# Designing a helical minibinder against Antheraea pernyi general odorant-binding protein 2

A helical surface rich in histidines, lysines and acidic residues poses an awkward chemical problem. Its polar groups are already well solvated, so a binder must replace the water it displaces with well-placed partners, and only a few small nonpolar side chains are available to bury. The site considered here, on general odorant-binding protein 2 from Antheraea pernyi, was such a surface.

Target sequence: TAEVMSHVTAHFGKALEECRDESGLSPEILNEFKHFWSEDFDVVHRELGCAIICMSNKFSLLKDDTRIHHVNMHDYVKSFPNGEVLSAKMVNLIHNCEKQYDDITDECDRVVKVAACFKVDAKKEGIAPEVAMIEAVIEKY

Starting binder, 63 residues: NSPEVKFLLDIITDLAYKVMTPEQYEEFYDKIDEANDKGEITLEDAFELLAIVLEAKEEKEAQ

Predicted complex (target, then binder):
């Protein structure tokens, strides 16, 4: 649900600052990760793809080929309050998006396209949180 | 994919996560990829995946 996704976003987003230097992601592109879900934020910059890879690796969410680790992603989402209602759907949405861009060689370019696809699909499924929902839980993490 | 198929796949995936070994769970996603390669996943494809997961569940319970 969108509430569970707000928890996931808040926790995952805490890794952003640790990943800025490695990724080259400037604050002008994305100052706080909660704004990923903003309607006026375009998920298009390669640097964001690099940042997401770095952040995902902090939580062991990717395999060696930078595709999601299905068990670890499921475990991660399930660990949040009521996470069991979202975990299978989130893993499947990400997997499906990865399949659409499987032929992109540059990992950062691929991941940003996967993230853009995920944002669109999550909104269609009604699980995309409003920024205010993320703000309400961000201090827990 | 149709709303019915999406719903079933989420349920089947959650069951797979609970009952399959890591190797079986990887094979489960290989089967999903095979179904997707021919286009949209059909209800028939979803029930085939469910049968695989239920077989794994029976094997786990027999241990």
């Amino acid at each position: 649900t969108a509430e569970v996704m707000s928890h996931v976003t808040a926790h995952f987003g805490k890794a952003l600052e640790e990943c800025r230097d490695e990724s080259g992601l400037s604050p002008e592109i994305l100052n706080e990760f909660k704004h990923f879900w903003s309607e006026d934020f375009d998920v298009v910059h390669r640097e964001l793809g690099c940042a997401i890879i770095c952040m995902s690796n902090k939580f062991s969410l990717l395999k060696d080929d930078t595709r999601i680790h299905h068990v670890n992603m499921h475990d991660y989402v399930k660990s949040f309050p009521n996470g069991e209602v979202l975990s299978a759907k989130m893993v499947n949405l990400i997997h499906n998006c990865e399949k659409q861009y499987d032929d992109i060689t540059d990992e950062c370019d691929r991941v940003v396209k996967v993230a853009a696809c995920f944002k669109v699909d999550a909104k269609k499924e009604g699980i995309a949180p409003e920024v205010a929902m993320i703000e309400a839980v961000i201090e827990k993490y | 994919n149709s709303p019915e198929v999406k719903f079933l796949l989420d349920i089947i995936t959650d069951l797979a996560y609970k009952v399959m070994t890591p190797e079986q769970y990887e094979e489960f996603y290989d089967k999903i990829d095979e179904a997707n390669d021919k286009g949209e996943i059909t209800l028939e494809d979803a029930f085939e995946l469910l049968a695989i997961v239920l077989e794994a569940k029976e094997e786990k319970e027999a241990q």

All structures and effects on binding were predicted by computation, and none was measured. Each mutant was made from the current lead, the best binder up to that point, and compared with it. Mutations always refer to the binder.

## 1. E4I+F7E+D14E

Relative to the starting design, E4I+F7E+D14E made a better predicted binder. In binder helix 1, Asp14 had only grazed the target, whereas Glu14, longer by one methylene, formed a hydrogen bond to target His74 and a salt bridge to target Lys78. Binder Phe7 had lacked a steady partner, but Glu7 paired with target Lys89, albeit near the like charge of target Glu125. Position 4 made no stable contact before or after, and binder Glu26 gained a hydrogen bond to the backbone of target His70.

Better pairing with the target's lysines plausibly helped, although no mutation was isolated. All three were carried forward as the current lead.

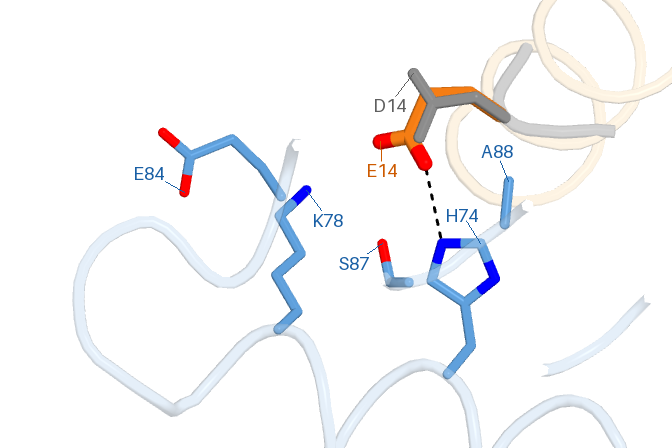
D14E, with the old side chain in gray, the new one in orange, and target His74, Lys78, Glu84, Ser87 and Ala88 in blue. Only one of the repeated predictions is pictured each time, with dashes for its possible hydrogen bonds; the text goes by what most predictions agree on, which may be fewer bonds.

## 2. A51D+K57L+E61L

A51D+K57L+E61L drew a flag for a probable loss of predicted affinity. These positions lay in binder helix 3 and had no steady hold on the target in either form. Binder Lys18 gained a salt bridge to target Glu84, while binder Glu7 and Glu14 lost theirs to the target's lysines. Any effect was presumably indirect, and the current lead was kept.

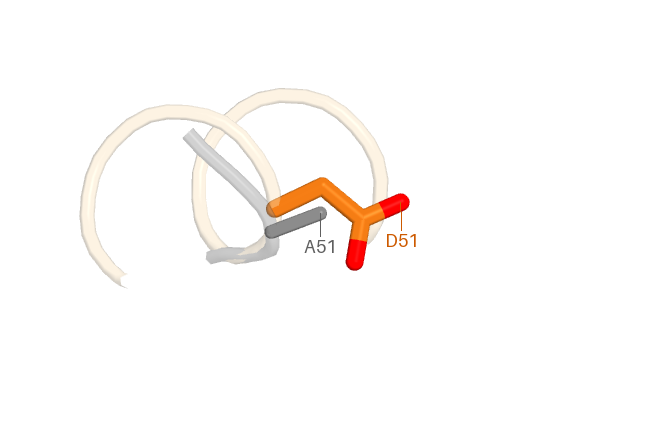
A51D, with no target residue near enough to draw.

## 3. L49F

L49F was flagged as about indistinguishable from the current lead in predicted binding. Neither leucine nor phenylalanine engaged the target from this helix 3 position. Binder Tyr25 gained packing against target His74, while binder Glu14 lost its hydrogen bond to that histidine and binder Lys6 lost its salt bridge to target Glu125. The mutation was not adopted here.

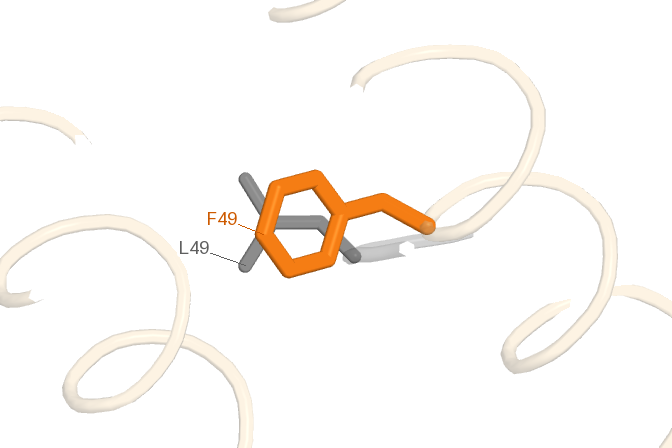
L49F, with no target residue within drawing range.

## 4. D10L+E26S+D33L

With D10L+E26S+D33L included, the binder was predicted to underperform the current lead by a wide margin. Binder Asp10, Glu26 and Asp33 had formed salt bridges to target Lys89, Lys63 and Lys99, and hydrogen bonds to target Asn92, His70 and His95, respectively. The mutant could not be placed reliably on the target and was rejected. Leucine can make neither kind of bond, and serine is short and neutral, so the combined loss of polar pairing was a likely cause.

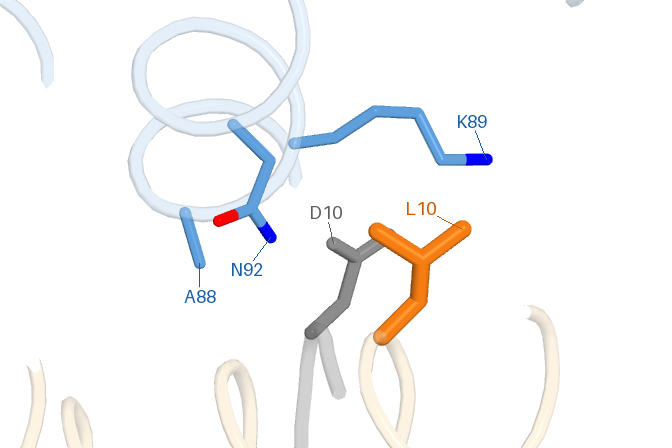
D10L beside target Ala88, Lys89 and Asn92.

## 5. E7L+E14V+E26S

Predicted engagement of the target by the E7L+E14V+E26S mutant waned sharply. The three binder glutamates had paired with target Lys89, Lys78 and Lys63, respectively, and without them no dependable binding arrangement emerged. This again suggested that the lysine-rich site favored acidic partners, although E26S, shared with the previous mutant, could have accounted for much of both losses. The current lead stood.

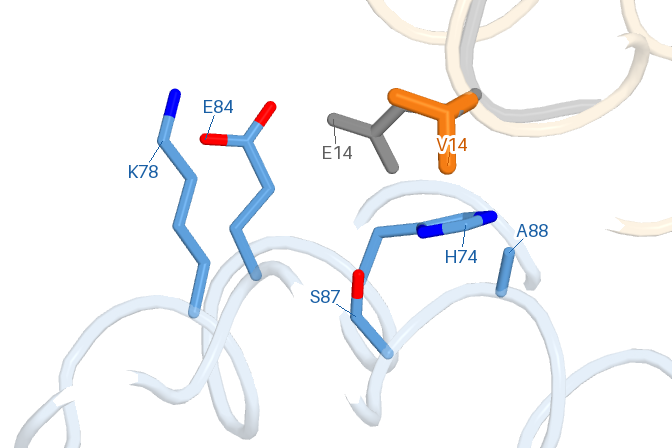
E14V with target His74, Lys78, Glu84, Ser87 and Ala88.

## 6. D10N

When it came to D10N, predicted binding stayed about where it was. Binder Asn10 kept the aspartate's packing against target Lys89 and its hydrogen bond to target Asn92, but the salt bridges to that lysine from binder positions 10 and 7 disappeared. Shape and hydrogen bonding thus seemed to matter more than charge at position 10. The current lead retained Asp10.

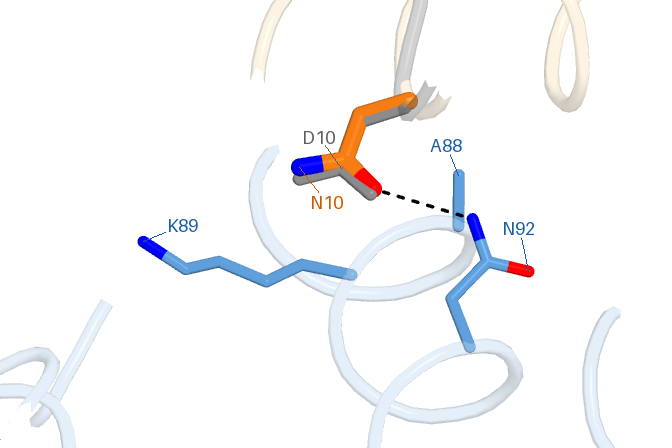
D10N with target Ala88, Lys89 and Asn92.

## 7. L9S+Y29Q+N36T

Relative to the current lead, L9S+Y29Q+N36T made a far poorer predicted binder. Tyr29, in binder helix 2, had rested against target His70, Val91 and His95 while hydrogen bonding to target Asn92. Binder Leu9 and Asn36 had only brushed the target. The mutant yielded no trustworthy complex and was dropped. Losing the broad aromatic ring was a plausible cause, but serine at position 9 might also have destabilized the binder's fold.

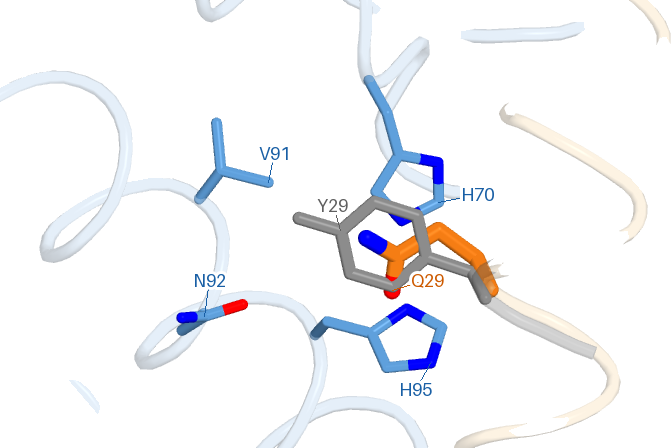
Y29Q among target His70, Val91, Asn92 and His95.

## 8. E26Q

E26Q drew a flag for a large loss of predicted affinity. Glu26, in binder helix 2, had formed a salt bridge to target Lys63, packed against target His70 and hydrogen bonded to both its side chain and its backbone. Gln26 kept only the side-chain hydrogen bond, and binder Lys6 and Glu7 also lost their salt bridges.

Because glutamine is nearly the same size as glutamate, this single mutation pointed to the carboxylate itself as important. The acid-to-amide exchange tolerated at position 10 was costly here, and Glu26 stayed.

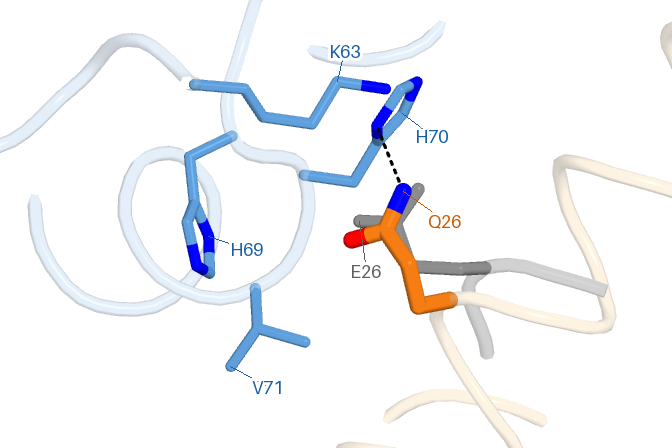
E26Q beside target Lys63, His69, His70 and Val71.

## 9. D10Q+Y17Q+Y25M

D10Q+Y17Q+Y25M was flagged as much looser than the current lead in the predictions. Binder Tyr17 had lain across target His74, Asp75 and Lys78, with a hydrogen bond to the aspartate, whereas Gln17 merely skimmed the lysine. Binder Met25 preserved Tyr25's packing against target Val71 but not its contacts with target His70 and His74. Binder Gln10 held neither target Lys89 nor Asn92.

The binder shifted on the target, perhaps because flexible side chains could not seat it as the rigid rings had. None of these mutations was kept.

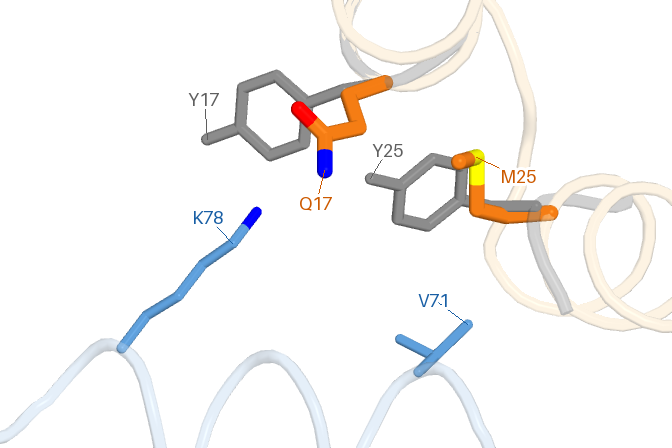
Y17Q and Y25M near target Val71 and Lys78, with the old binder laid onto the new pose.

## 10. L49F+A51D+K60F

As long as it carried L49F+A51D+K60F, the binder was expected to fall far short of the current lead. None of these helix 3 positions had a steady target contact before or after. Binder Tyr17, Pro22 and Tyr25 gained packing around target Val71 and His74, while binder Asp10 and Thr13 lost packing against target Lys89 and Ala88. These exchanges did not explain so large a loss. The current lead was unchanged.

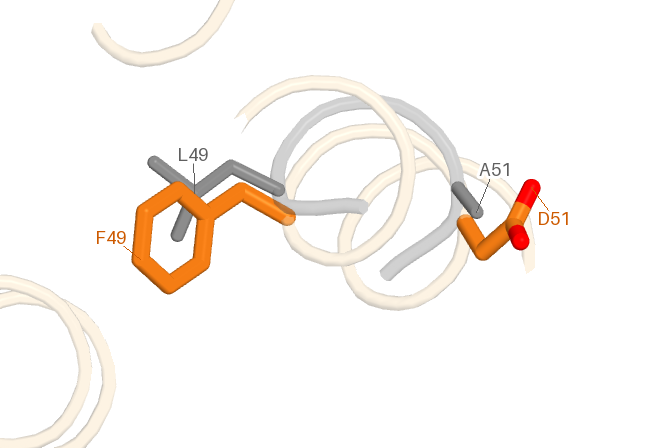
L49F and A51D, with no target residue close enough to show.

## 11. E14N+Y25V+E26T

Modelled engagement of the target by the E14N+Y25V+E26T mutant fell steeply. Binder Asn14 packed against target Ala88 in place of Glu14's bonds to target His74 and Lys78. Binder Val25 reached only target Val71, and binder Thr26 lost the hold on target Lys63 and His70 altogether. Each replacement was shorter and presumably lacked the reach or chemistry for the old partners. New contacts from binder Tyr17 to target His70 and Val71 did not compensate, and the mutant was set aside.

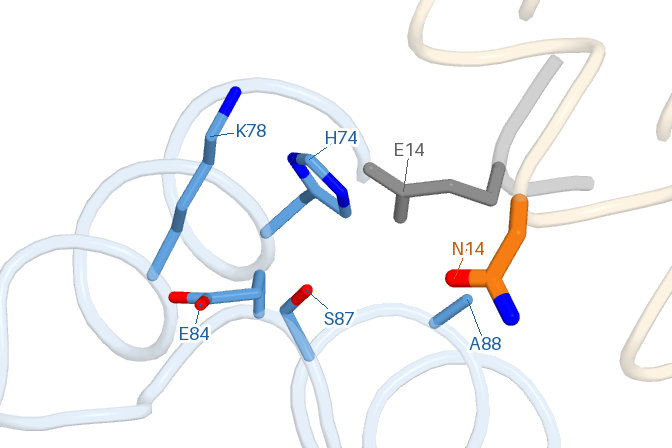
E14N with target His74, Lys78, Glu84, Ser87 and Ala88.

## 12. K6S

As for K6S, predicted binding remained much the same. Serine gave up the salt bridge between binder Lys6 and target Glu125, and binder Glu7 lost its pairing with target Lys89. These ion pairs near the start of helix 1 therefore appeared dispensable, as solvent-exposed ones often are. The mutation was not carried forward.

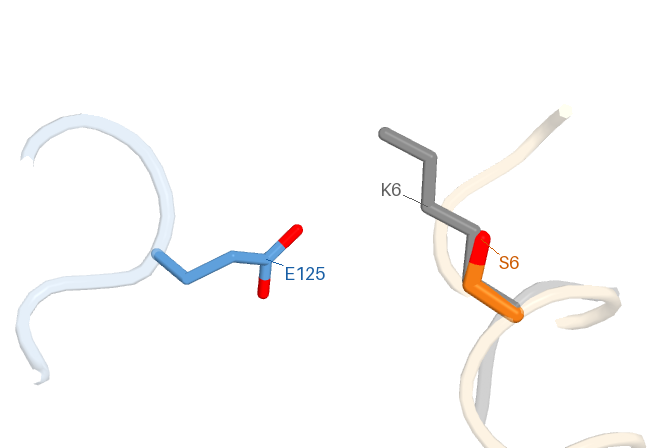
K6S with target Glu125.

## 13. A51D+V53A+K57L

Relative to the current lead, A51D+V53A+K57L made a better predicted binder. None of the three helix 3 positions engaged the target in either form. Elsewhere, binder Pro22, Tyr25 and Glu26 gained packing against target Val71, His74 and Lys63, respectively, while binder Thr13 lost packing.

An indirect adjustment of the helices was possible, but the contacts did not establish a cause. Mutant 2 had combined the same A51D+K57L with E61L and probably fared worse, so the accompanying mutation seemed to matter. This mutant became the current lead, adding its mutations to E4I+F7E+D14E.

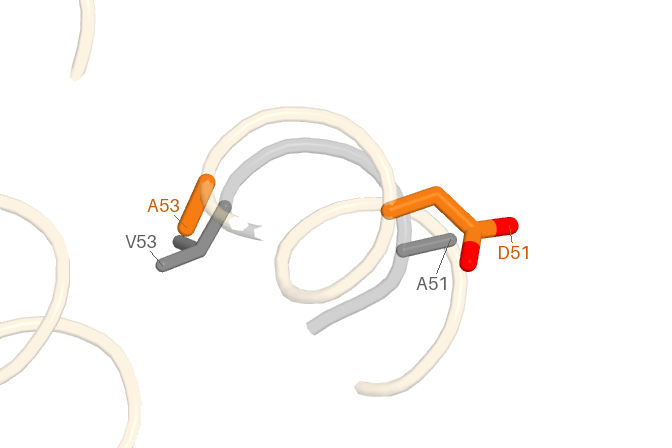
A51D and V53A, with no target residue near enough to draw.

## 14. Y17N+P22W+E26Q

Y17N+P22W+E26Q drew a flag for a large drop in computed affinity. The binder adopted a different pose. Its residue 17 moved from target His74, Asp75 and Lys78 to target His70 and His95. Its residue 22 left target Val71 for target Lys89, Asn92 and Leu93, and its residue 26 left target Lys63 and His70 for target Lys89. Since E26Q had been very costly alone, the loss could not be pinned on the missing tyrosine or the bulky tryptophan. The current lead was retained.

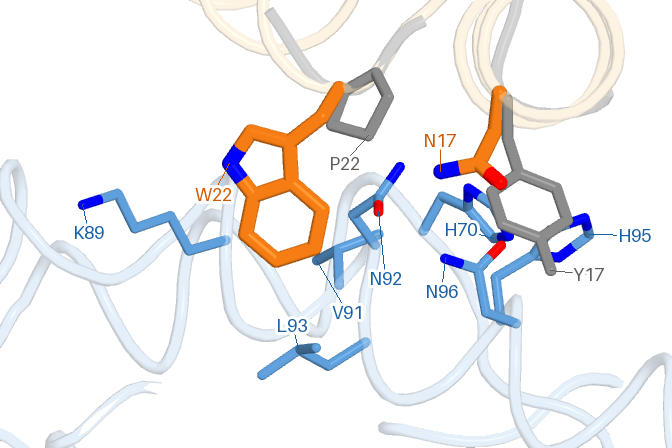
Y17N and P22W with target residues including His70, Lys89, Asn92, Leu93 and His95, with the old binder laid onto the new pose.

## 15. Y17M+P22L+Y29T

Y17M+P22L+Y29T was flagged as far weaker than the current lead in predicted binding. The mutations removed two binder tyrosines that had combined packing with hydrogen bonds to target Asp75 and Asn92, along with the proline that had touched target Val71. No reliable placement was found, and the mutant was discarded. Methionine and threonine probably could not substitute for a flat ring tipped with a hydroxyl, though the contribution of P22L was unresolved.

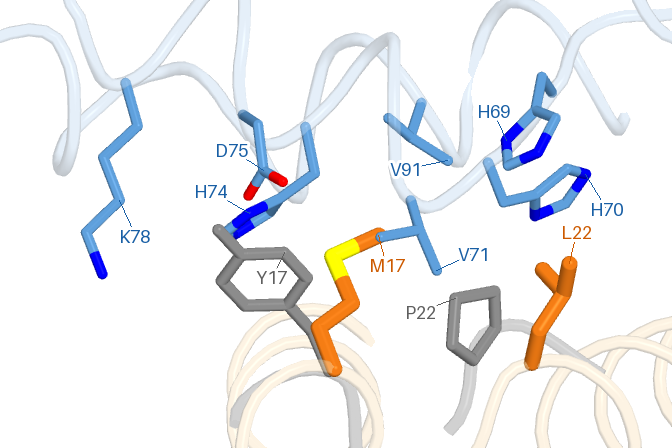
Y17M and P22L with target residues including His70, Val71, His74, Asp75 and Lys78.

## 16. Y17I

With Y17I included, the binder was predicted to trail the current lead badly. Binder Ile17 packed against target Val71 and His74 but lost the tyrosine's hydrogen bond to target Asp75 and its packing against target Lys78. Binder Glu14 also lost its salt bridge, and binder Pro22 and Tyr25 came away from target Val71. This mutant isolated position 17 and suggested that hydrophobicity alone was insufficient, without separating the value of the ring from that of the hydroxyl. Tyr17 stayed.

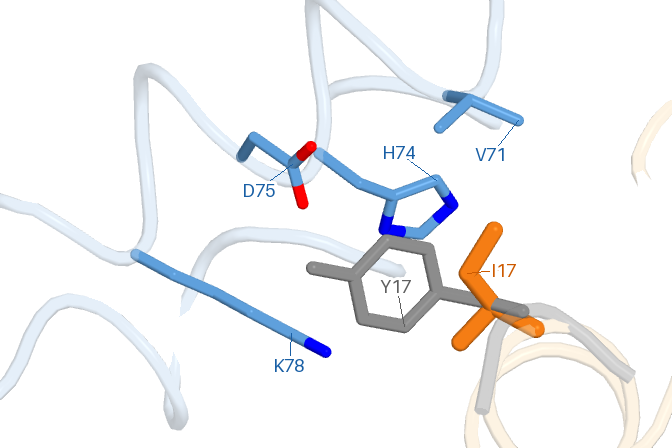
Y17I beside target Val71, His74, Asp75 and Lys78.

## 17. L49F

Predicted engagement of the target by the L49F mutant intensified. Binder position 49 again made no steady target contact. Binder Thr13 and Tyr17 gained packing against target Ala88 and Asp75, and binder Glu14 exchanged its salt bridge with target Lys78 for a hydrogen bond to target Ser87. Binder Tyr25 and Glu26 lost some packing.

The same mutation had been neutral in mutant 3, so its benefit apparently depended on A51D+V53A+K57L. The smaller Ala53, one helical turn away, might have made room for the ring, but the contacts did not show this. L49F was carried forward.

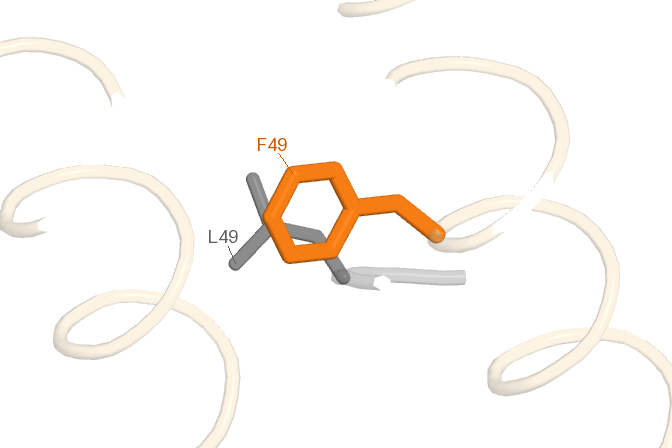
L49F, with no target residue close enough to show.

## What the target favored

The best design was mutant 17, which carried E4I+F7E+D14E+L49F+A51D+V53A+K57L. It had a confidently modelled interface and was predicted to bind far better than the start.

Final sequence: NSPIVKELLDIITELAYKVMTPEQYEEFYDKIDEANDKGEITLEDAFEFLDIALEALEEKEAQ

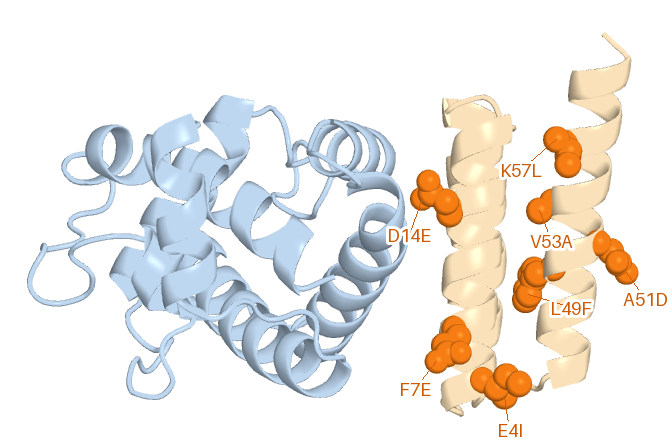
The whole final complex, with the target in pale blue, the binder in pale orange and the side chains that differ from the start as orange spheres.

The predictions favored a face of tyrosines and acids on binder helices 1 and 2. Binder Tyr17, Tyr25 and Tyr29 packed against the target's histidine-rich surface and hydrogen bonded to target Asp75, His74 and Asn92, respectively. Binder Glu26 held target His70, although its salt bridge to target Lys63 was absent from the final contacts. The evidence was strongest for tyrosine at 17 and glutamate at 26, since positions 25 and 29 were changed only in combinations.

Around this core, the favored designs had glutamate at binder position 14, aspartates at 33 and 37 facing target Lys99, and small hydrogen-bonding residues facing target Asn92: threonine at 13 and aspartate or asparagine at 10. Binder Lys6 appeared optional.

The predictions argued against neutralizing binder Glu26, stripping several interface acids at once, or replacing the tyrosines with nonaromatic side chains. They also cautioned against treating helix 3 as free to vary, since it made no steady target contact yet helped or hurt according to the combination of mutations it carried.